Client: My target is the Eph ligand-binding domain of chicken ephrin type-B receptor 5. The site mixes valines and methionines with acidic and basic side chains, so a binder has to cover greasy surface without stranding charges away from water.

The target: EEILLDTTGETSEIGWTSHPPDGWEEVSVRDDKERQIRTFQVCNMDEPGQNNWLRTHFIERRGAHRVHVRLHFSVRDCASMRTVASTCKETFTLYYHQSDVDIASQELPEWHEGPWTKVDTIAADESFSQVDRTGKVVRMNVKVRSFGPLTKHGFYLAFQDSGACMSLVAVQVFFYKCPAVVK

My starting minibinder, 86 residues long: GSRKISKEEFVKEMMDFVSKMDKGEDVKGLSIEDYLMASHAYRIYKKKGITEDELEKLAEEAYDIAVKRGTVSYYDVLLFLVKQHN

The two are predicted to dock like this:
Amino acid sequence: EEILLDTTGETSEIGWTSHPPDGWEEVSVRDDKERQIRTFQVCNMDEPGQNNWLRTHFIERRGAHRVHVRLHFSVRDCASMRTVASTCKETFTLYYHQSDVDIASQELPEWHEGPWTKVDTIAADESFSQVDRTGKVVRMNVKVRSFGPLTKHGFYLAFQDSGACMSLVAVQVFFYKCPAVVK
Amino acid sequence: GSRKISKEEFVKEMMDFVSKMDKGEDVKGLSIEDYLMASHAYRIYKKKGITEDELEKLAEEAYDIAVKRGTVSYYDVLLFLVKQHN
Repeated sequence: EEILLDTTGETSEIGWTSHPPDGWEEVSVRDDKERQIRTFQVCNMDEPGQNNWLRTHFIERRGAHRVHVRLHFSVRDCASMRTVASTCKETFTLYYHQSDVDIASQELPEWHEGPWTKVDTIAADESFSQVDRTGKVVRMNVKVRSFGPLTKHGFYLAFQDSGACMSLVAVQVFFYKCPAVVK
Repeated sequence: GSRKISKEEFVKEMMDFVSKMDKGEDVKGLSIEDYLMASHAYRIYKKKGITEDELEKLAEEAYDIAVKRGTVSYYDVLLFLVKQHN
């Protein structure tokens, strides 16, 4: 396992780009072990027409042909929020964009599906709601996705929200180095 | 795990959150879920023009309701009260 990106070790601002700026925001929160961690959150579920993008810095491929992305996240249950069901989401979408150079700006790659390759729409196994008398609380969803083959020097990841209330707690990007094996 | 705090501690925590959000400062110390709910309540509070005094009273009420119902999510109840205000 070779690490290309790991937000769990960050002690200061990660600094990814959000569009629009009032969508995803980077915040410090306390995890279940009382440690301060940097996360990205979005919760504009009461407003229709949400299209919130979060983009990583340029990630060098470093020889990877297939990349794995492990995502840790928490999602608020739509039913418990008493919002219009058609506008509330419990999913977000993962994209990537390959590039031979670091081209990122506030305008590039453009903030729509055109320049981005969709990896998957990511759903929670359990979402959290108001804690009932039993005290059950959904802690964390962990999902892994992969994409490839990669041929360019590097890539960006992007996360698109369409009206969820969620926190992206950790993003880990890695690949497996396979030595040449003749069988 | 949920945190056991007093009404006065909860109200102060929320009003400190408001103060920091108004100044654009980082808020630290809230859990993932509490932060989501507090920030949502804050946005609605600002959008509706609820006063700080009114928000403080809503936070006190939220605490009392949450304790009576046995819920650990003081911020969830506050969010619903802020949404229903006026």

Consultant: Every gain, loss or tie I describe is a computed estimate rather than a measurement, as is every structure. Positions refer to the binder, and the residues they contact belong to the target.

Client: Take R to E at position 3, K to S at 28, G to Y at 70 and T to M at 71, all in loops. The arginine sits near target R30, the lysine and glycine only graze the surface, and the threonine hydrogen-bonds to the V131 backbone. Can this variant out-bind the start?

Consultant: No, it is predicted to tie. The tyrosine rests on R133 and the like-charge pairing with R30 disappears, but so does the V131 bond. These effects may cancel.

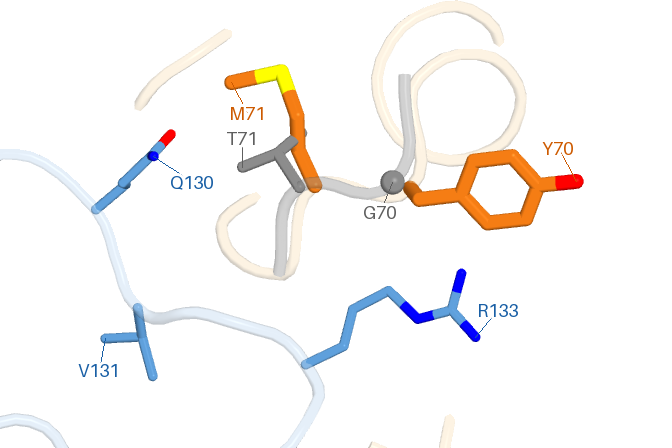
T to M at 71 and G to Y at 70 beside target V131 and R133, with old side chains gray, new ones orange and target residues blue. Here and below, any dashes link polar atoms that lie close in one sampled model; the description keeps to bonds found in a majority of the models.

Client: Consider G to R at position 1, L to D at 30, L to F at 36 and H to Y at 40. Position 1 is free, and 30 pairs backbones with R30. In helix 2, 36 contacts Q41, F128 and M166, while 40 contacts C43, M45 and D46. How would this fare?

Consultant: Likely far worse. No reliable binding arrangement emerges, so contacts cannot explain it. Two larger rings may crowd the helix face.

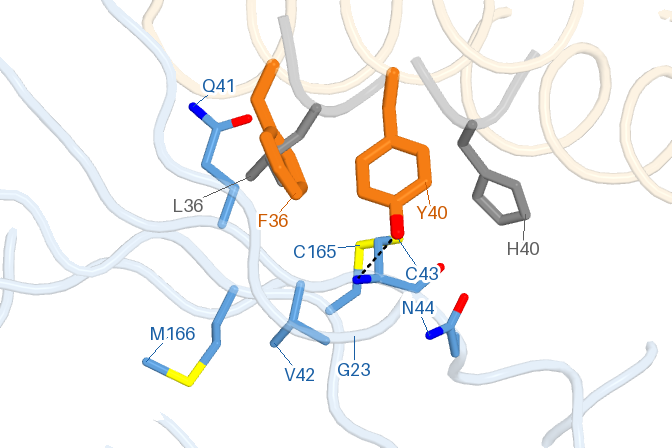
L to F at 36 and H to Y at 40, with target Q41, C43 and M166.

Client: Say whether S to T at position 31, a loop residue skimming V29 and R30, raises binding.

Consultant: It doesn't; predicted binding is flat. Threonine skims the same pair, so its extra methyl probably has little to cover.

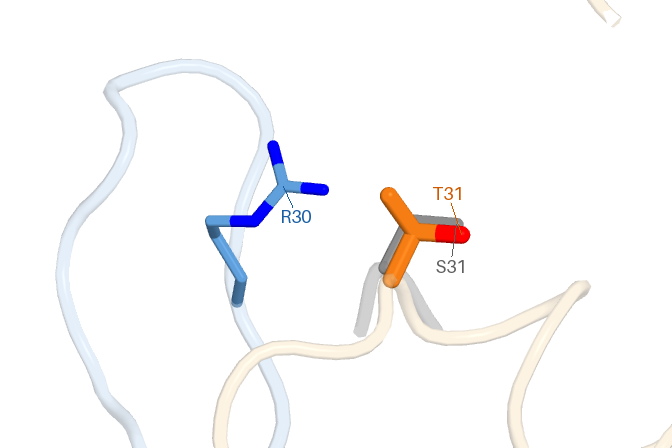
S to T at 31 beside target R30.

Client: Try S to D at position 31, E to M at 33, H to N at 40 and G to R at 70. The glutamate leans on F128, the histidine hydrogen-bonds to D46, and the others are peripheral. Does recognition improve?

Consultant: No, modelled recognition worsens sharply. Asparagine holds C43 but gives up M45 and D46, methionine contacts R76 and F128, and arginine approaches the like-charged R133. The binder shifts, losing links to R38 and R30. Poorer coverage and repulsion could both contribute.

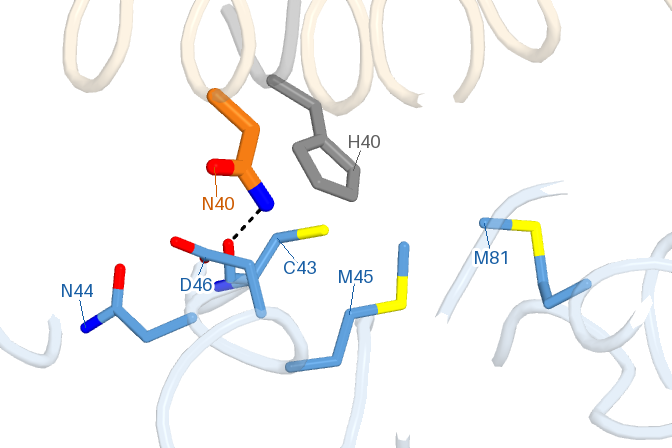
H to N at 40 among target C43, M45 and D46.

Client: Should I prioritize G to D at position 29 with R to N at 69? The loop glycine's backbone bonds to R30; the helix 3 arginine has no lasting partner.

Consultant: There is no particular reason to, as expected binding is unchanged. Aspartate adds a salt bridge to R30 and a hydrogen bond to Q36, but binder K47 loses its bridge to E47. Exposed polar pairs may scarcely repay the water they displace.

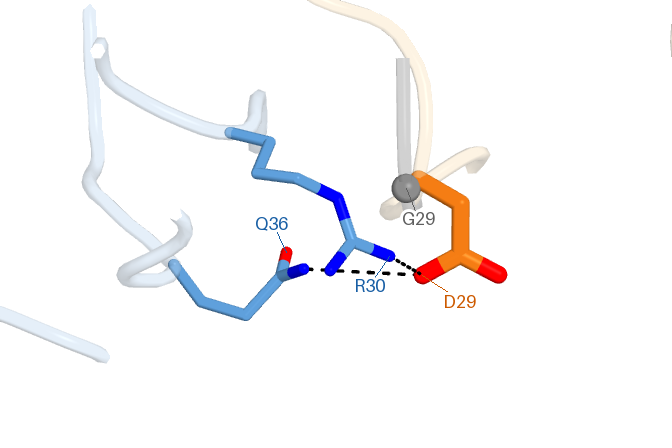
G to D at 29 with target R30 and Q36.

Client: Quick question: do E to D at position 33 and M to T at 37 help? The originals, both in helix 2, lie against F128 and against R76 and M81, respectively.

Consultant: No, the prediction is probably weaker binding. Aspartate makes only glancing contacts, and threonine hydrogen-bonds to R76 but leaves M81. The shorter side chains may cover too little.

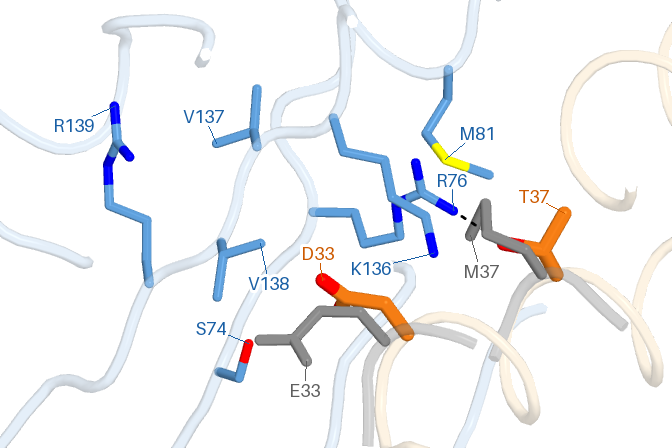
E to D at 33 and M to T at 37 near target R76, M81 and V138.

Client: Next is H to L at position 40 with S to K at 73. The histidine sits on C43 and M45 and bonds to D46; the loop serine is unengaged. Can this variant out-bind the incumbent?

Consultant: Yes, by a large predicted margin, and both changes carry forward. Leucine nestles against C43, D46 and V84, while binder R43 now bridges to D46. The lysine only brushes F128. I infer that an aliphatic side chain suits the patch between C43 and V84, though neither change is tested alone.

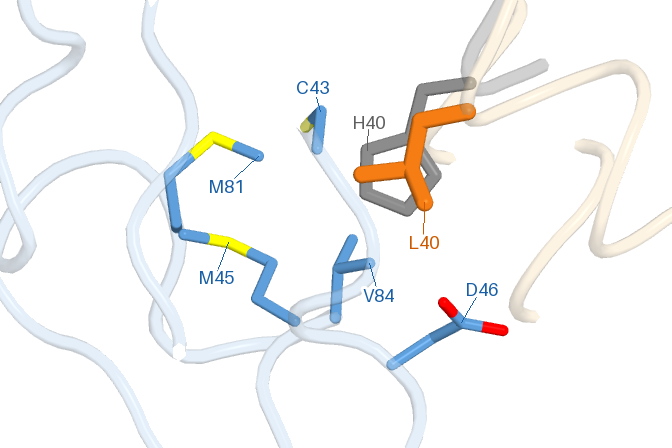
H to L at 40 among target C43, D46 and V84.

Client: Suppose the binder carries L to Y at position 30, I to Q at 32, L to E at 36 and R to L at 43. Currently 30 pairs with R30, 32 covers V29, 36 meets Q41, F128, C165 and M166, and 43 holds N44 and D46. How would it compare?

Consultant: Likely far worse, and it docks differently. Tyrosine and glutamine find little to hold, glutamate lies on V29 and Q41, and leucine moves to E25. Making two hydrophobic anchors polar while removing a salt bridge plausibly unseats helix 2.

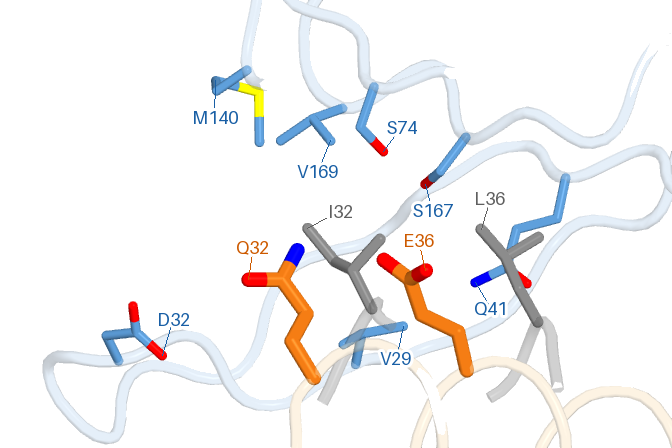
L to E at 36 and I to Q at 32, with target V29, Q41 and M140.

Client: Say whether K to F at position 28 with K to A at 83 raises binding. The first lysine grazes S28 and Q36; the second, in helix 4, rests on T83 and V84.

Consultant: It doesn't; computed binding stays level. Phenylalanine settles on S28, while alanine hardly reaches its neighbors. Neither lysine seems essential.

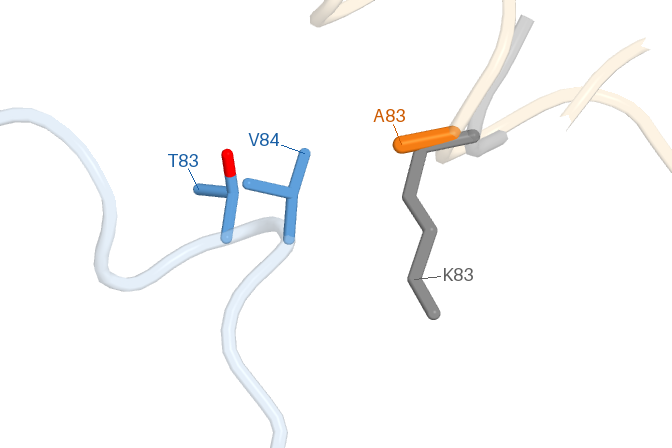
K to A at 83 beside target T83 and V84.

Client: Take M to V at position 21, K to G at 28, M to L at 37 and I to V at 44. Position 21 brushes E25, 28 brushes S28 and Q36, 37 covers R76 and M81, and 44 meets D46. Is the target recognized better?

Consultant: No, predicted recognition falls steeply. Leucine keeps both partners, valine withdraws from D46, and binder G29 loses its bond to R30. Smaller side chains and a floppier loop may matter, but the contacts don't fully explain so large a drop.

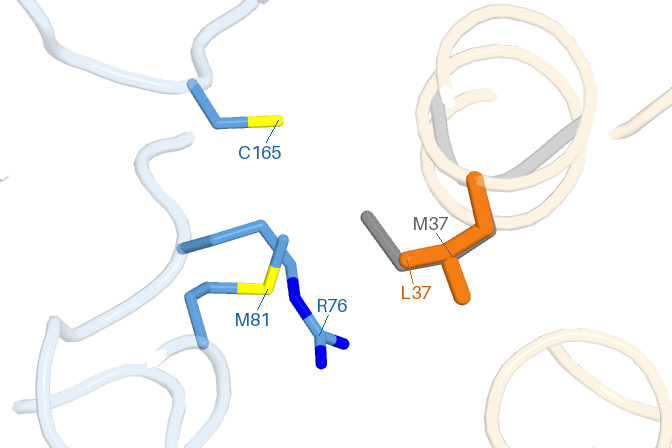
M to L at 37 with target R76, M81 and C165.

Client: Should I prioritize D to E at position 26, E to D at 33, Y to H at 35 and K to A at 83? Now 26 bridges to R38, 33 leans on F128, 35 bonds to E25 and covers V27, V29 and Q41, and 83 meets T83 and V84.

Consultant: Yes, predicted binding rises slightly, making this the incumbent. Glutamate keeps R38 and adds hydrogen bonds to S28, and aspartate bridges to R76. Histidine covers the same strand surface, bonding to Q41 instead of E25, while alanine makes little contact. Better-matched polar reach may explain it. Aspartate at 33 also appears in the probable loss with threonine at 37, so its company seems to matter.

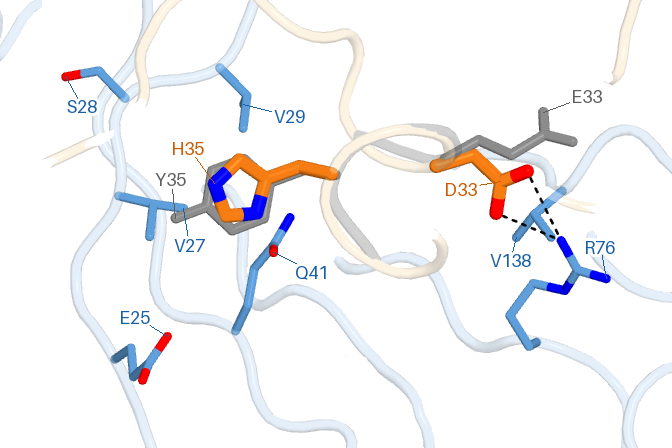
Y to H at 35 and E to D at 33, with target V27, V29, Q41 and R76.

Client: Briefly, do I to Y at position 32, D to Y at 33, H to Y at 35 and K to H at 47 improve binding? Positions 32 and 35 engage V29 and Q41, 33 bridges to R76, and 47 to D46 and E47.

Consultant: No, it is expected to bind far worse, with no trustworthy placement to read contacts from. Three tyrosines may overfill the interface just as two useful charges vanish.

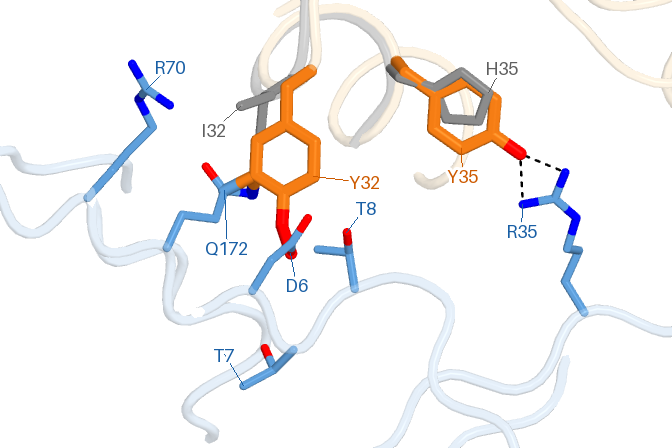
I to Y at 32 and H to Y at 35, with the incumbent overlaid on the variant's placement near target T7, R35 and R70.

Client: What about I to Y at position 32 with only A to V at 83? The isoleucine covers V29, and the alanine skims T83 and V84. Can that beat the incumbent?

Consultant: No, it falls short in the prediction. Tyrosine additionally reaches S74, M140 and S167, and valine meets V84, yet binder E26 loses its bonds to S28. The ring may displace the neighboring loop; touching more residues need not mean fitting better.

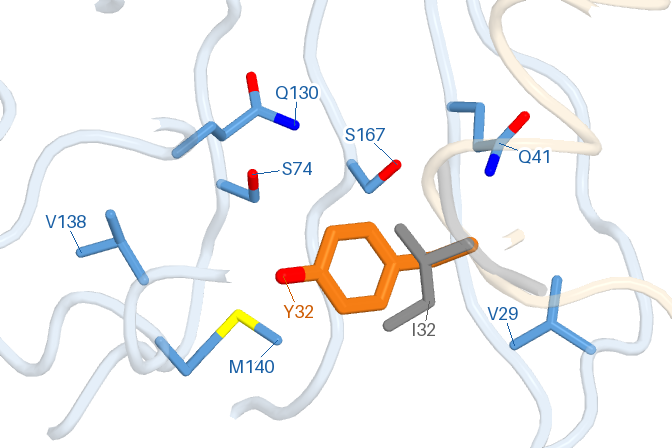
I to Y at 32 among target V29, S74, M140 and S167.

Client: Were the binder to carry just M to K at position 21, where the helix 1 methionine has no stable partner, how would it fare?

Consultant: Likely slightly better, and the change is kept. Lysine forms a salt bridge with E25. As this is the only change, it earns the credit, probably by complementing an acid at the rim.

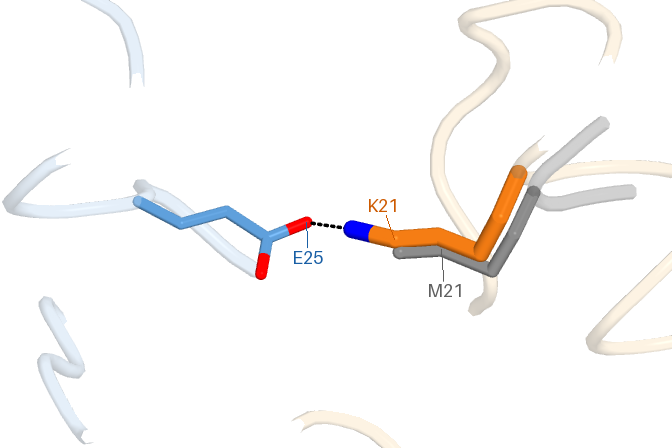
M to K at 21 beside target E25.

Client: Consider I to Q at position 32, L to D at 40, L to Y at 79 and F to N at 80. Position 32 covers V29, 40 meets C43, D46 and V84, and in helix 4, 79 rests on V84 and 80 on T83. Say whether binding rises.

Consultant: It doesn't; modelled binding drops greatly. Aspartate faces the like-charged D46, and binder I44 and K47 lose V84 and D46, respectively. Glutamine bonds to S74, tyrosine moves to M45 and M81, and asparagine merely grazes R82. Repulsion and an uncovered V84 are plausible causes.

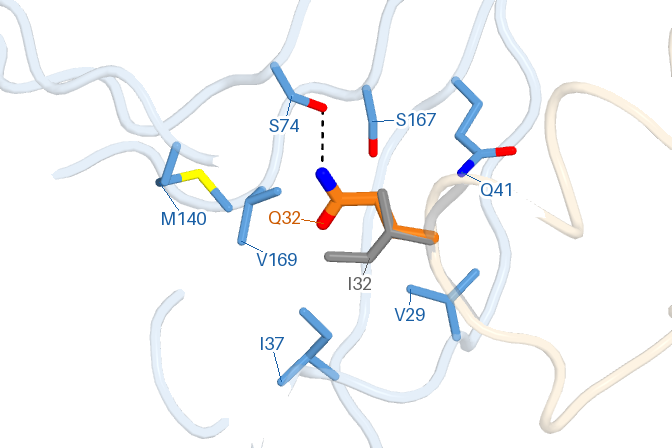
I to Q at 32 with target V29, Q41, S74 and S167.

Client: Does I to V at position 32 improve recognition? The isoleucine lies on V29, and its backbone bonds to R30 and Q41.

Consultant: No, predicted recognition is unaffected, so isoleucine stays. Valine preserves all three interactions, suggesting that the extra carbon is dispensable.

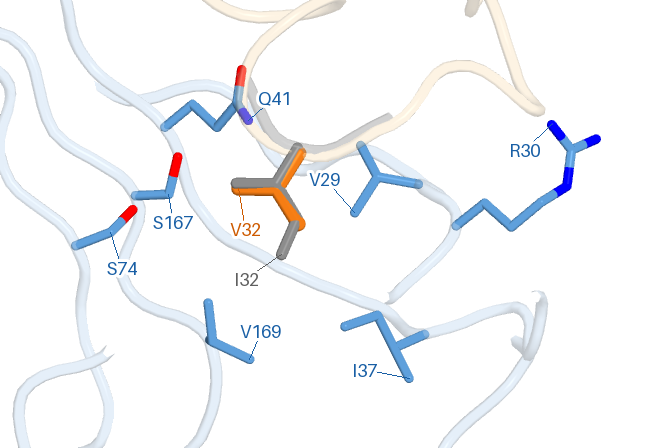
I to V at 32 with target V29, R30 and Q41.

Client: Which design ranks best overall?

Consultant: The one with binder K21, E26, D33, H35, L40, K73 and A83. It is predicted to bind far better than the start, with a confidently modelled interface.

Its sequence: GSRKISKEEFVKEMMDFVSKKDKGEEVKGLSIDDHLMASLAYRIYKKKGITEDELEKLAEEAYDIAVKRGTVKYYDVLLFLVAQHN

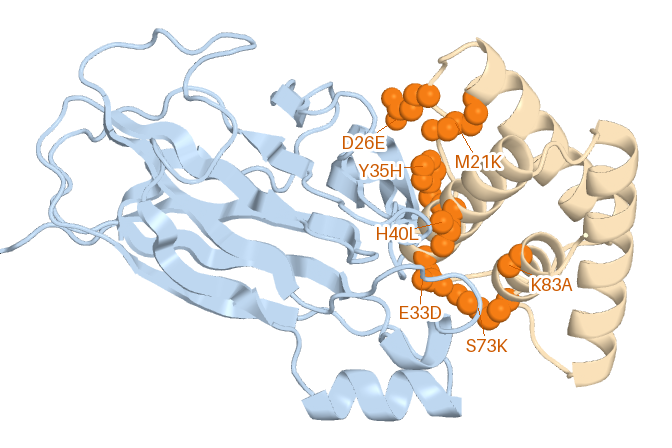
The whole final complex, with the target pale blue, the binder pale orange and side chains that differ from the start as orange spheres.

Client: So what does this target want from a binder?

Consultant: The predictions favor a largely aliphatic face on helix 2. That means isoleucine or valine at 32 over V29, leucine at 36 against C165 and M166, methionine at 37 on R76 and M81, and leucine at 40, part of the largest gain, between C43 and V84. Histidine or tyrosine at 35 covers V27 and V29, while binder L79 and F80 cover V84 and T83.

Around that face, they favor complementary charges: bases at 21, 43 and 47 for target E25, D46 and E47, and acids at 26, 33 and 76 for target R38 and R76. The loop backbone at 29 and 30 should stay paired with the target strand, while the side chains at 28, 31 and 83 allow some latitude.

They disfavor variants with bulky rings at 32, 36 or 40, polar replacements for those aliphatic residues, or an acid beside D46. Those warnings come from combined changes, so each is an inference.